Designing a minibinder for a bacterial fructosamine kinase family protein

Target sequence: MWTQIAAHISQVQPKFKIASHHPVSGGCINQGYAVSDGERTYFVKLNEAAKVEMFAAEALGLQEMAQTNTIRVPKPICWGVAENSAYIVLEWLKLGAGTTNSWQEMGRNLAAMHRANSSNSFGWEQNNTIGSTPQINNWTKDWVEFYAQHRLSYQFQLAKRKGGNFPQQEQLLAYLPQLLSHQVQPSLVHGDLWGGNAACTEGGEPVIFDPATYHGDREVDIAMTELFGGFPAAFYHGYNEVFPLAPGYEQRKTLYNLYHILNHFNLFGGGYASAANRMISQILNII

Starting minibinder, 90 residues: MSVREEAAFFLRRLRRQYPLIFLFFESGSEEDLEKIFELMIEMIRKGMPTDEAYERLKKEVRENYPEMEDPLNYLKYLYDQAKRQYELRR

The two are predicted to dock like this:
């Protein structure tokens, strides 16, 4: 396996020959293996060979985000199948603590990414994954239709198969036009932007990773930064300097994070069903 | 403060700060979660390098608490937060 991966890396990064490889566990970006030729180090993720399309989608998403020249993401080097394993090889990033300035720059850079793209529709060139769940990205002109069909209804359908009970789902879906009445321009989004997927390099440069990229409402990214405890306040100051959040965001935040809580129920079960039902009830009480 | 007492302190503190992460553990054993936090505090007190601490946490979960393997990334995130807060108080 490692010989085949090394040969593939060498096609892109000449004369790369693995001298060492070892498991790494520093933050989310360092999950998997560090592979080195003694001078250069790369991060390698492994999975079952059947999961290679997940890595292909990750690579394409990272490439698209990198092409905006706004926020830093790990560069994909190569990906494929070696024996019975799928792999992706990424740029190695040395992570550090970061500063208040680092987080403010992260907010500015993410806002610049959200402004940089001018897609005419919502979706992406292919489906990808959110966690291990398929994420449906069929191109759709209308944001309410996209969010209803490809985000909420899809997750509710999966939840029904897992015995989830969401008695207010039809009422929620019926009110989506009123709940999402703002004007939405498609933005390239990270798609999975919680605290475990954002960090700073040793030099203090902001970086985001492990995306579930598509073109959607930029507010989905900001909502997810708040879902699991929030980002530092400087991040939101930096974001608002470049691309201020629109009125009504605070009401929409819960609706956007419902997608992720439903996905957590579908992946992990447990108390996420009750959490999702409480969120649905809160959303409907706004009306 | 004993390892057990300090682990209980951080468990209570982080549960208040990250309630939606702790939904992963709601249907599991509270005793198992307390043991995981004791391991985290032991590693932090010893000054264990972060990569080594993550591998030890991964091994412990796989061998002794397999139902926590799915949320392992969230356990690593909680470890990072506990370590940061521990070091700020020193």
């Amino acid at each position: 396996m490692w010989t085949q991966i090394a040969a593939h890396i060498s096609q892109v990064q000449p004369k790369f020959k693995i001298a060492s490889h070892h498991p790494v566990s520093g933050g989310c970006i360092n999950q998997g293996y560090a592979v080195s030729d003694g001078e250069r180090t790369y991060f390698v993720k492994l999975n079952e060979a059947a999961k290679v399309e997940m890595f292909a989608a990750e690579a394409l998403g990272l490439q698209e985000m990198a092409q905006t020249n706004t926020i830093r993401v790990p560069k994909p080097i190569c990906w494929g199948v070696a024996e019975n394993s799928a792999y992706i090889v990424l740029e190695w990033l040395k992570l550090g603590a970061g500063t208040t300035n680092s987080w403010q720059e992260m907010g500015r850079n993410l806002a610049a990414m959200h402004r940089a793209n001018s897609s005419n529709s919502f979706g992406w060139e292919q489906n990808n994954t959110i966690g291990s769940t398929p994420q449906i990205n069929n191109w759709t002109k209308d944001w309410v239709e996209f969010y209803a069909q490809h985000r909420l209804s899809y997750q509710f359908q999966l939840a029904k198969r897992k015995g989830g009970n969401f008695p207010q789902q039809e009422q929620l879906l019926a009110y989506l036009p009123q709940l999402l009445s703002h004007q939405v321009q498609p933005s390239l989004v990270h798609g999975d932007l919680w605290g475990g997927n954002a960090a700073c390099t040793e030099g203090g440069e902001p970086v985001i990773f492990d995306p579930a990229t598509y073109h959607g409402d930029r507010e989905v990214d900001i909502a997810m930064t708040e879902l699991f405890g929030g980002f530092p306040a400087a991040f939101y100051h930096g974001y608002n300097e470049v691309f201020p959040l629109a009125p009504g965001y605070e009401q929409r935040k819960t609706l956007y994070n419902l997608y992720h809580i439903l996905n957590h129920f579908n992946l992990f079960g447990g108390g996420y069903a009750s959490a999702a039902n409480r969120m649905i009830s809160q959303i409907l009480n706004i009306i | 403060m004993s390892v057990r007492e300090e682990a209980a302190f951080f468990l209570r503190r982080l549960r208040r700060q990250y309630p939606l992460i702790f939904l992963f553990f709601e249907s599991g054993s509270e005793e198992d979660l307390e043991k995981i936090f004791e391991l985290m505090i032991e590693m932090i007190r010893k000054g264990m390098p972060t990569d080594e601490a993550y591998e030890r946490l991964k091994k412990e979960v796989r061998e002794n608490y397999p139902e926590m393997e799915d949320p392992l990334n969230y356990l690593k995130y909680l470890y990072d937060q506990a370590k940061r807060q521990y070091e700020l108080r020193r």

The site is rich in aromatic side chains and glycine loops. The binder's helix 2 lies against the target's Leu227, Phe228 and a helical stretch bearing His264, Phe268 and Tyr272. Helix 5 of the binder meets the target's Trp194, Gly195 and Gly196, while helix 4 reaches the target's Ser25 loop.

Every structure and outcome here is a computer prediction, not a laboratory measurement. Each mutant is built on and compared with the template, the best design up to that point.

1. What does L20Y/N73K do to the starting design? It outperforms it in silico and becomes the template. In helix 2, the binder's Tyr20 keeps leucine's packing on the target's Leu227 and Phe228 and its backbone hydrogen bond to Tyr272, and also reaches Ile261 and Met279. In helix 5, Lys73 rests on the target's Trp194, which Asn73 only grazed. Both longer side chains may cover more nonpolar surface, but their contributions cannot be separated.

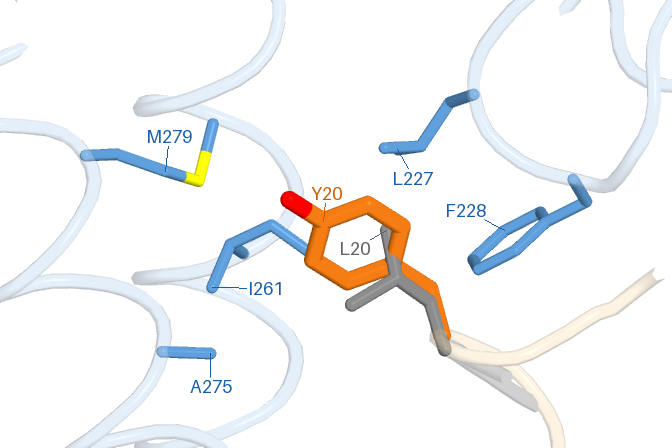
L20Y, with the old side chain in gray, the new one in orange, and the target's Leu227, Phe228, Ile261, Ala275 and Met279 in blue. In every panel, a dashed line is a polar contact in that particular model; the discussion ignores those that don't recur across predictions.

2. How does I21V/K73R/Y77F fare? The predicted effect is strongly negative, so the template stays. The binder's Val21, in helix 2, still meets the target's Phe228. In helix 5, however, Arg73 nearly loses Trp194, and Phe77 holds Trp194 but gives up Gly195 and Gly196. Thinner packing here is a plausible cause, and a new hydrogen bond from the binder's Glu26 to the target's Gly271 backbone does not make up the difference.

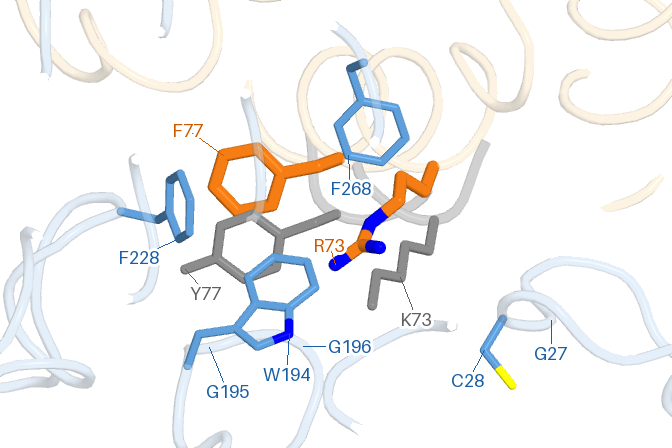
Y77F and K73R, with target residues including Trp194, Gly195 and Gly196.

3. What happens with Y77F alone? This mutant underperforms in silico and is dropped. Without its hydroxyl, the binder's ring still lies on the target's Trp194 and Gly195 but no longer reaches Gly196. Glycines leave their backbone exposed, and tyrosine's polar tip may fit that surface better on this template.

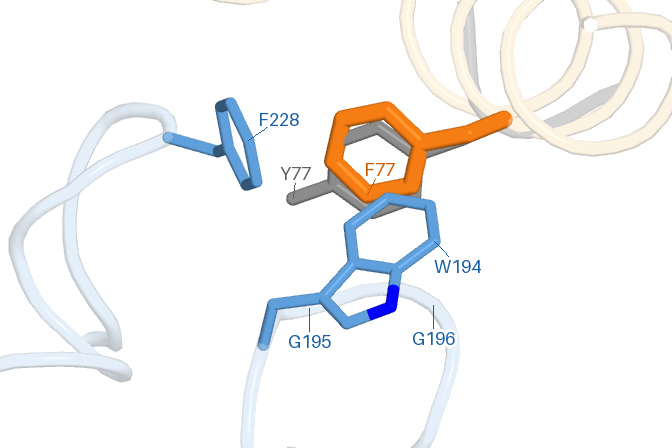
Y77F beside the target's Trp194, Gly195, Gly196 and Phe228.

4. Where does I21T/F24W/K73L lead? It underperforms in silico by a wide margin, and none of it is kept. The binder's Thr21 only skims the target's Phe228 and Tyr272, where isoleucine sat firmly on Phe228. Trp24, also in helix 2, retains the target's Phe268 and Tyr272 but loses His264, while Leu73 still meets Trp194. A small polar residue at 21 or an oversized ring at 24 could be responsible, though neither is tested alone.

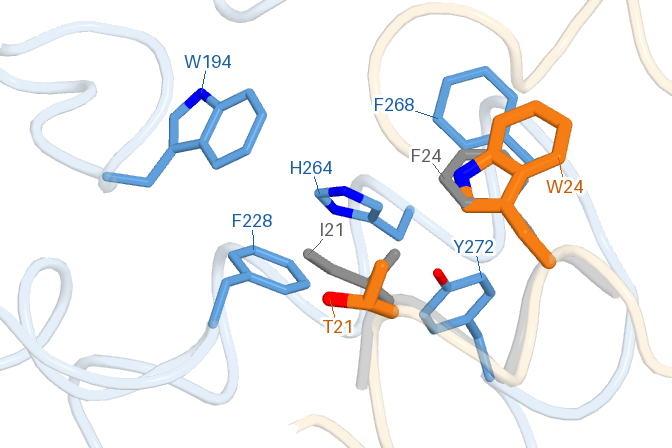
F24W and I21T, with the target's Trp194, Phe228, His264, Phe268 and Tyr272.

5. What is the effect of Y77L? It is negative in the prediction, and Tyr77 remains. Like phenylalanine, leucine touches the target's Trp194 and Gly195 but misses Gly196. The binder's Tyr54 also leaves the target's Ser25. Polar contacts appear elsewhere, from the binder's Lys73 to Asn197 and Asp210 and from its Phe24 backbone to Tyr272, yet they apparently do not offset the lost packing.

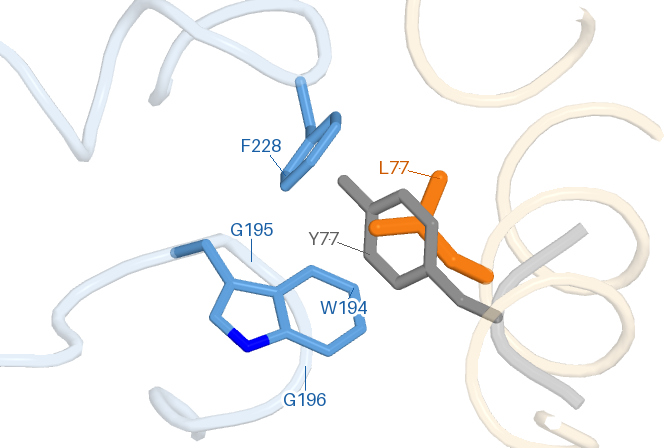
Y77L beside the target's Trp194, Gly195, Gly196 and Phe228.

6. How does K76W compare? It outperforms the template in silico and takes its place. The binder's Lys76, in helix 5, hardly reached the target's Ser25, whereas tryptophan lies against it. The binder's Tyr54 adds the target's Val24, and Lys73 gains a hydrogen bond to Asn197 and a salt bridge with Asp210. This single change earns the credit, perhaps because a broad, rigid ring supports the loop better than a flexible charged chain.

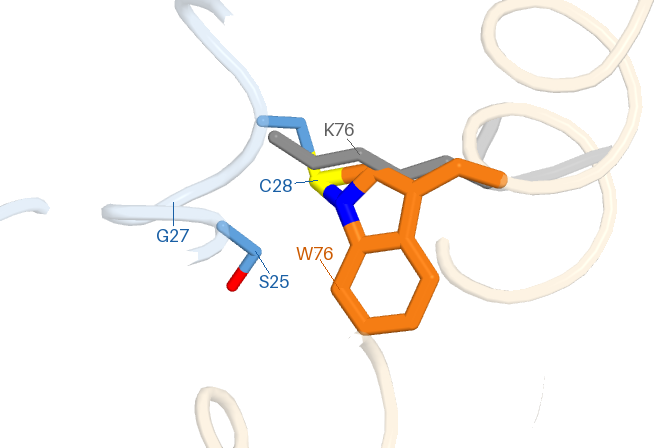
K76W with the target's Ser25, Gly27 and Cys28.

7. What comes of Y20L/F24L/E55Q? The predicted effect is positive, and all three changes are carried forward. The binder's restored Leu20 matches the template's tyrosine, contacting the target's Leu227, Phe228, Ile261 and Tyr272, so a ring seems unnecessary there. Leu24 keeps Phe268 and Tyr272 but releases His264, and the binder's Tyr74 gains Phe268. In helix 4, Gln55 meets the target's Pro23 as glutamate did, without the charge. Smaller side chains may let the helices settle more snugly, but no change is isolated.

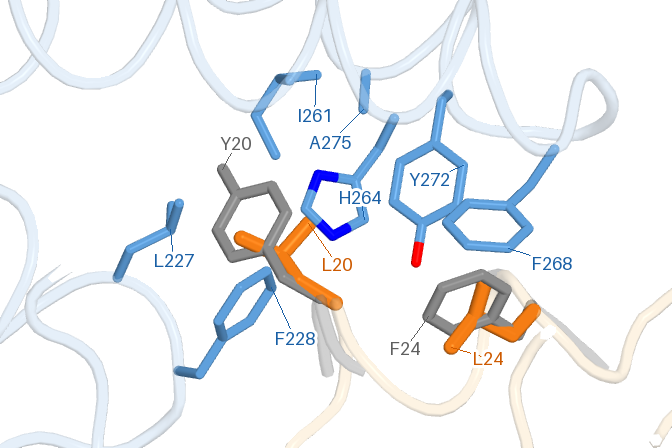
Y20L and F24L among target residues including Leu227, Phe228, Ile261, Phe268 and Tyr272.

8. What does I21F/E26V bring? The mutant underperforms in silico and is set aside. The binder's Phe21 adds the target's Trp194 to its Phe228 contact, but neighboring Leu20 loses Ile261. Position 26, also in helix 2, only brushes the target's Gly271 as either residue. The larger ring may nudge the helix out of place, although the valine could also contribute.

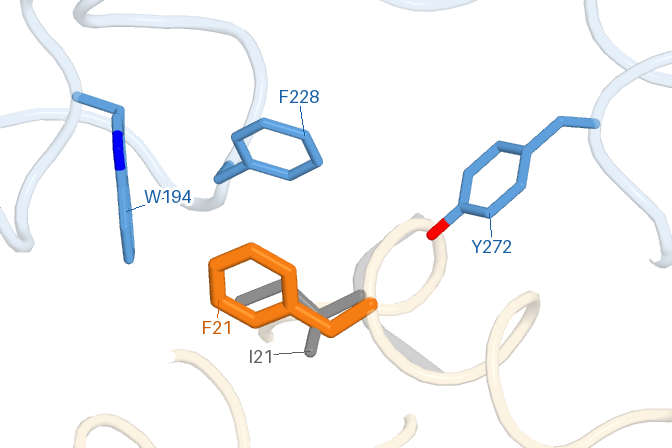
I21F with the target's Trp194, Phe228 and Tyr272.

9. Does F10Y make a difference? The prediction is essentially unchanged, and the template stands. Neither ring at this position in the binder's helix 1 makes lasting contact with the target, so the added hydroxyl has no partner there. The binder's Lys73 slips off the target's Cys28 at no evident cost.

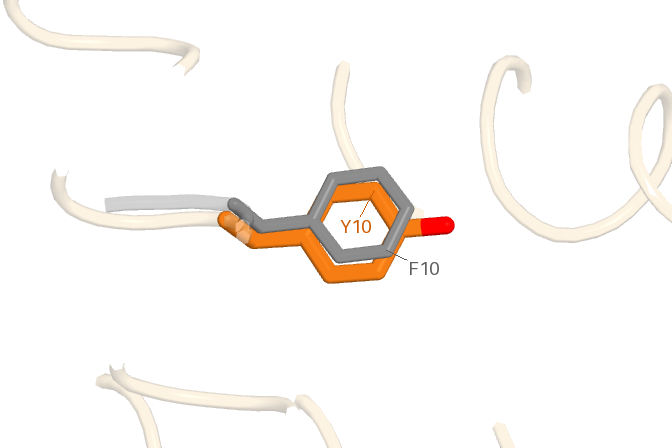
F10Y, with no target residue near enough to draw.

10. What about R62K? Its predicted effect is neutral, and it is not adopted. The change trades one positive side chain for another in the binder's helix 4. Neither engages the target consistently, which probably explains the indifference.

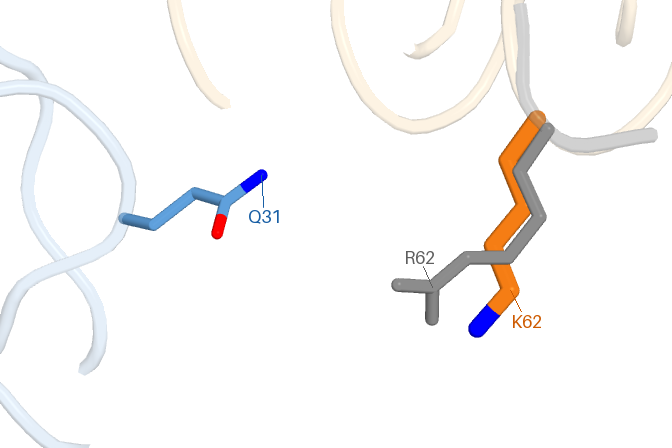
R62K with the target's Gln31.

11. How does L24K/Q55M perform? It underperforms in silico, leaving Leu24 and Gln55 in place. The binder's Lys24 keeps leucine's packing on the target's Phe268 and Tyr272 and adds hydrogen bonds to His264 and Tyr272. Met55 meets Pro23 just as glutamine did. The contacts alone do not explain the decline. One possibility is that shielding a charge from water among aromatic rings costs more than the hydrogen bonds return.

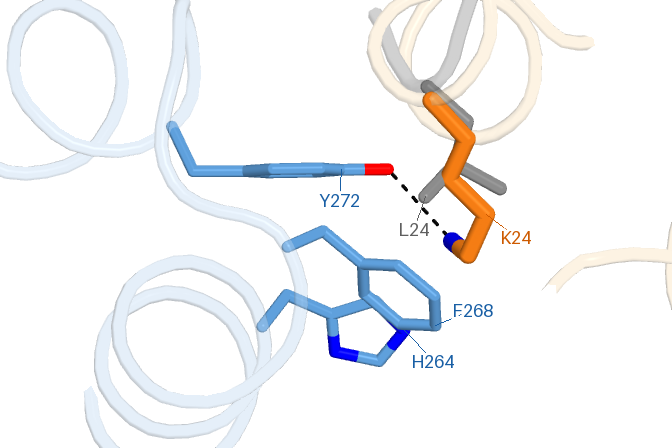
L24K with the target's His264, Phe268 and Tyr272.

12. What follows from Y54I? The predicted effect is negative, so tyrosine stays. At this position in the binder's helix 4, both residues contact the target's Val24 and Ser25. With the partners unchanged, the reason is uncertain, but a flat ring may cover the loop better than a short, branched side chain.

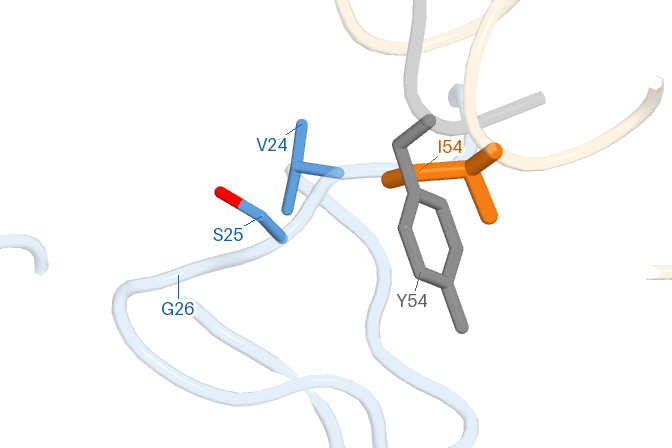
Y54I against the target's Val24, Ser25 and Gly26.

13. How does E67D/E87L turn out? It is level with the template in silico, and neither change is retained. The binder's position 67 lies in a loop and position 87 in helix 5. Neither has a stable target partner before or after, so shortening one acid and replacing the other with leucine seems to leave the interface alone.

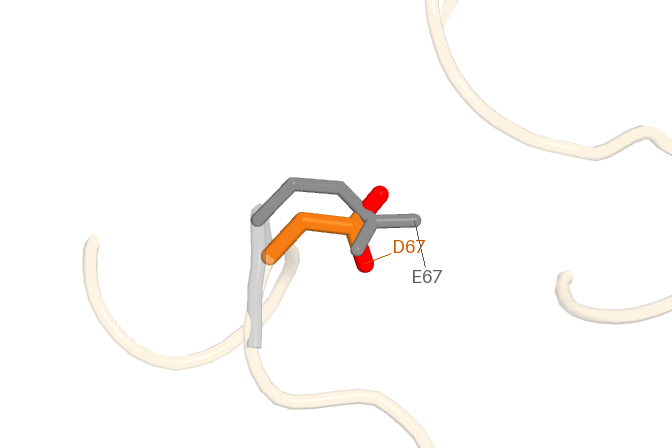
E67D, with no target residue within drawing range.

14. What does Q17K/R45I/Y77F do? The predicted effect is negligible, and the template is kept. The binder's position 17, in helix 1, grazes the target's Gly229 either way, and position 45, in helix 3, has no regular partner. This time Phe77 maintains Trp194, Gly195 and Gly196. Set beside mutant 3, this suggests that covering the glycine loop matters more than the hydroxyl itself, though the template and accompanying changes differ.

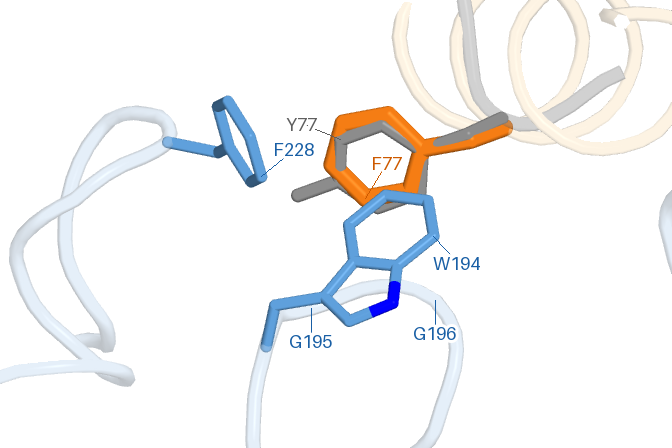
Y77F with the target's Trp194, Gly195, Gly196 and Phe228.

15. What is the result of Y54W/Q55F/K73N? It performs much like the template in silico and is not taken forward. The binder's Trp54 preserves packing on the target's Val24 and Ser25 and adds a hydrogen bond to the Val24 backbone. Phe55 loses Pro23. Asn73 keeps only Gly27, giving up Cys28, Trp194 and the polar links to Asn197 and Asp210. A gain at 54 may balance these losses, or the lysine's contacts may matter less than they appear to.

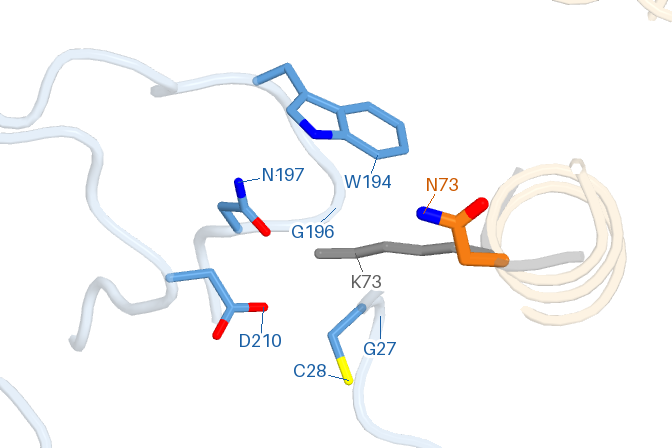
K73N with target residues including Gly27, Cys28, Trp194, Asn197 and Asp210.

16. How does P49D/T50D fare? The prediction shows no appreciable change, and the template holds. The binder's position 49 is in the loop before helix 4, and position 50 is in that helix. Neither the original residues nor the aspartates keep contact with the target, so the added negative charge probably has little to act on.

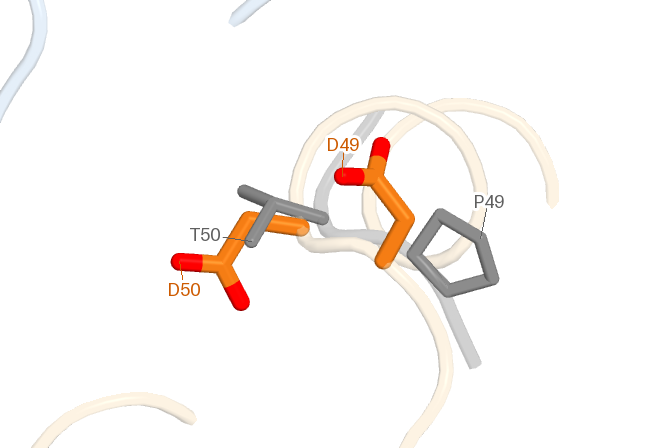
T50D and P49D, with no target residue close enough to show.

The best design overall is mutant 7, with this sequence: MSVREEAAFFLRRLRRQYPLIFLLFESGSEEDLEKIFELMIEMIRKGMPTDEAYQRLKKEVRENYPEMEDPLKYLWYLYDQAKRQYELRR

It differs from the start by F24L/E55Q/N73K/K76W and far outperforms it in silico, with a confidently predicted interface.

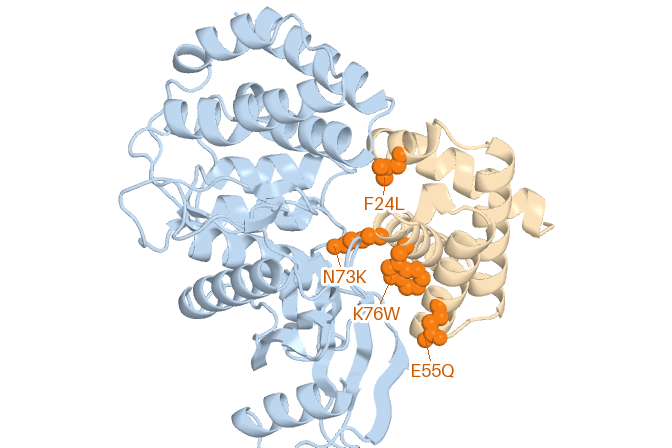
The whole final complex, with the target pale blue, the binder pale orange, and side chains that differ from the start as orange spheres.

What does this target want from a binder? Along helix 2, the predictions favor medium-sized nonpolar side chains: Leu20 on the target's Leu227, Phe228 and Ile261, Ile21 on Phe228, and Leu24 on Phe268 and Tyr272. The binder's Tyr18 and Leu23 flank this patch, though neither is varied. Mutants with Val, Thr or Phe at 21, or Trp or Lys at 24, all fare worse, always alongside other changes.

On helices 4 and 5, the predictions favor aromatic rings against the target's loops: Tyr54 (or possibly tryptophan) on Val24 and Ser25, Trp76 on Ser25, and Tyr77 across Trp194, Gly195 and Gly196. The binder's unvaried Tyr74 packs on Trp194 and Phe268 and hydrogen-bonds to His264. Lys73 suits the target's Asn197 and Asp210, but is not shown to be essential.

The predictions argue against replacing the rings at 54 and 77 with aliphatic side chains, and against assuming that an extra hydrogen bond or salt bridge means improvement. The changes tried away from the interface offer no predicted gain.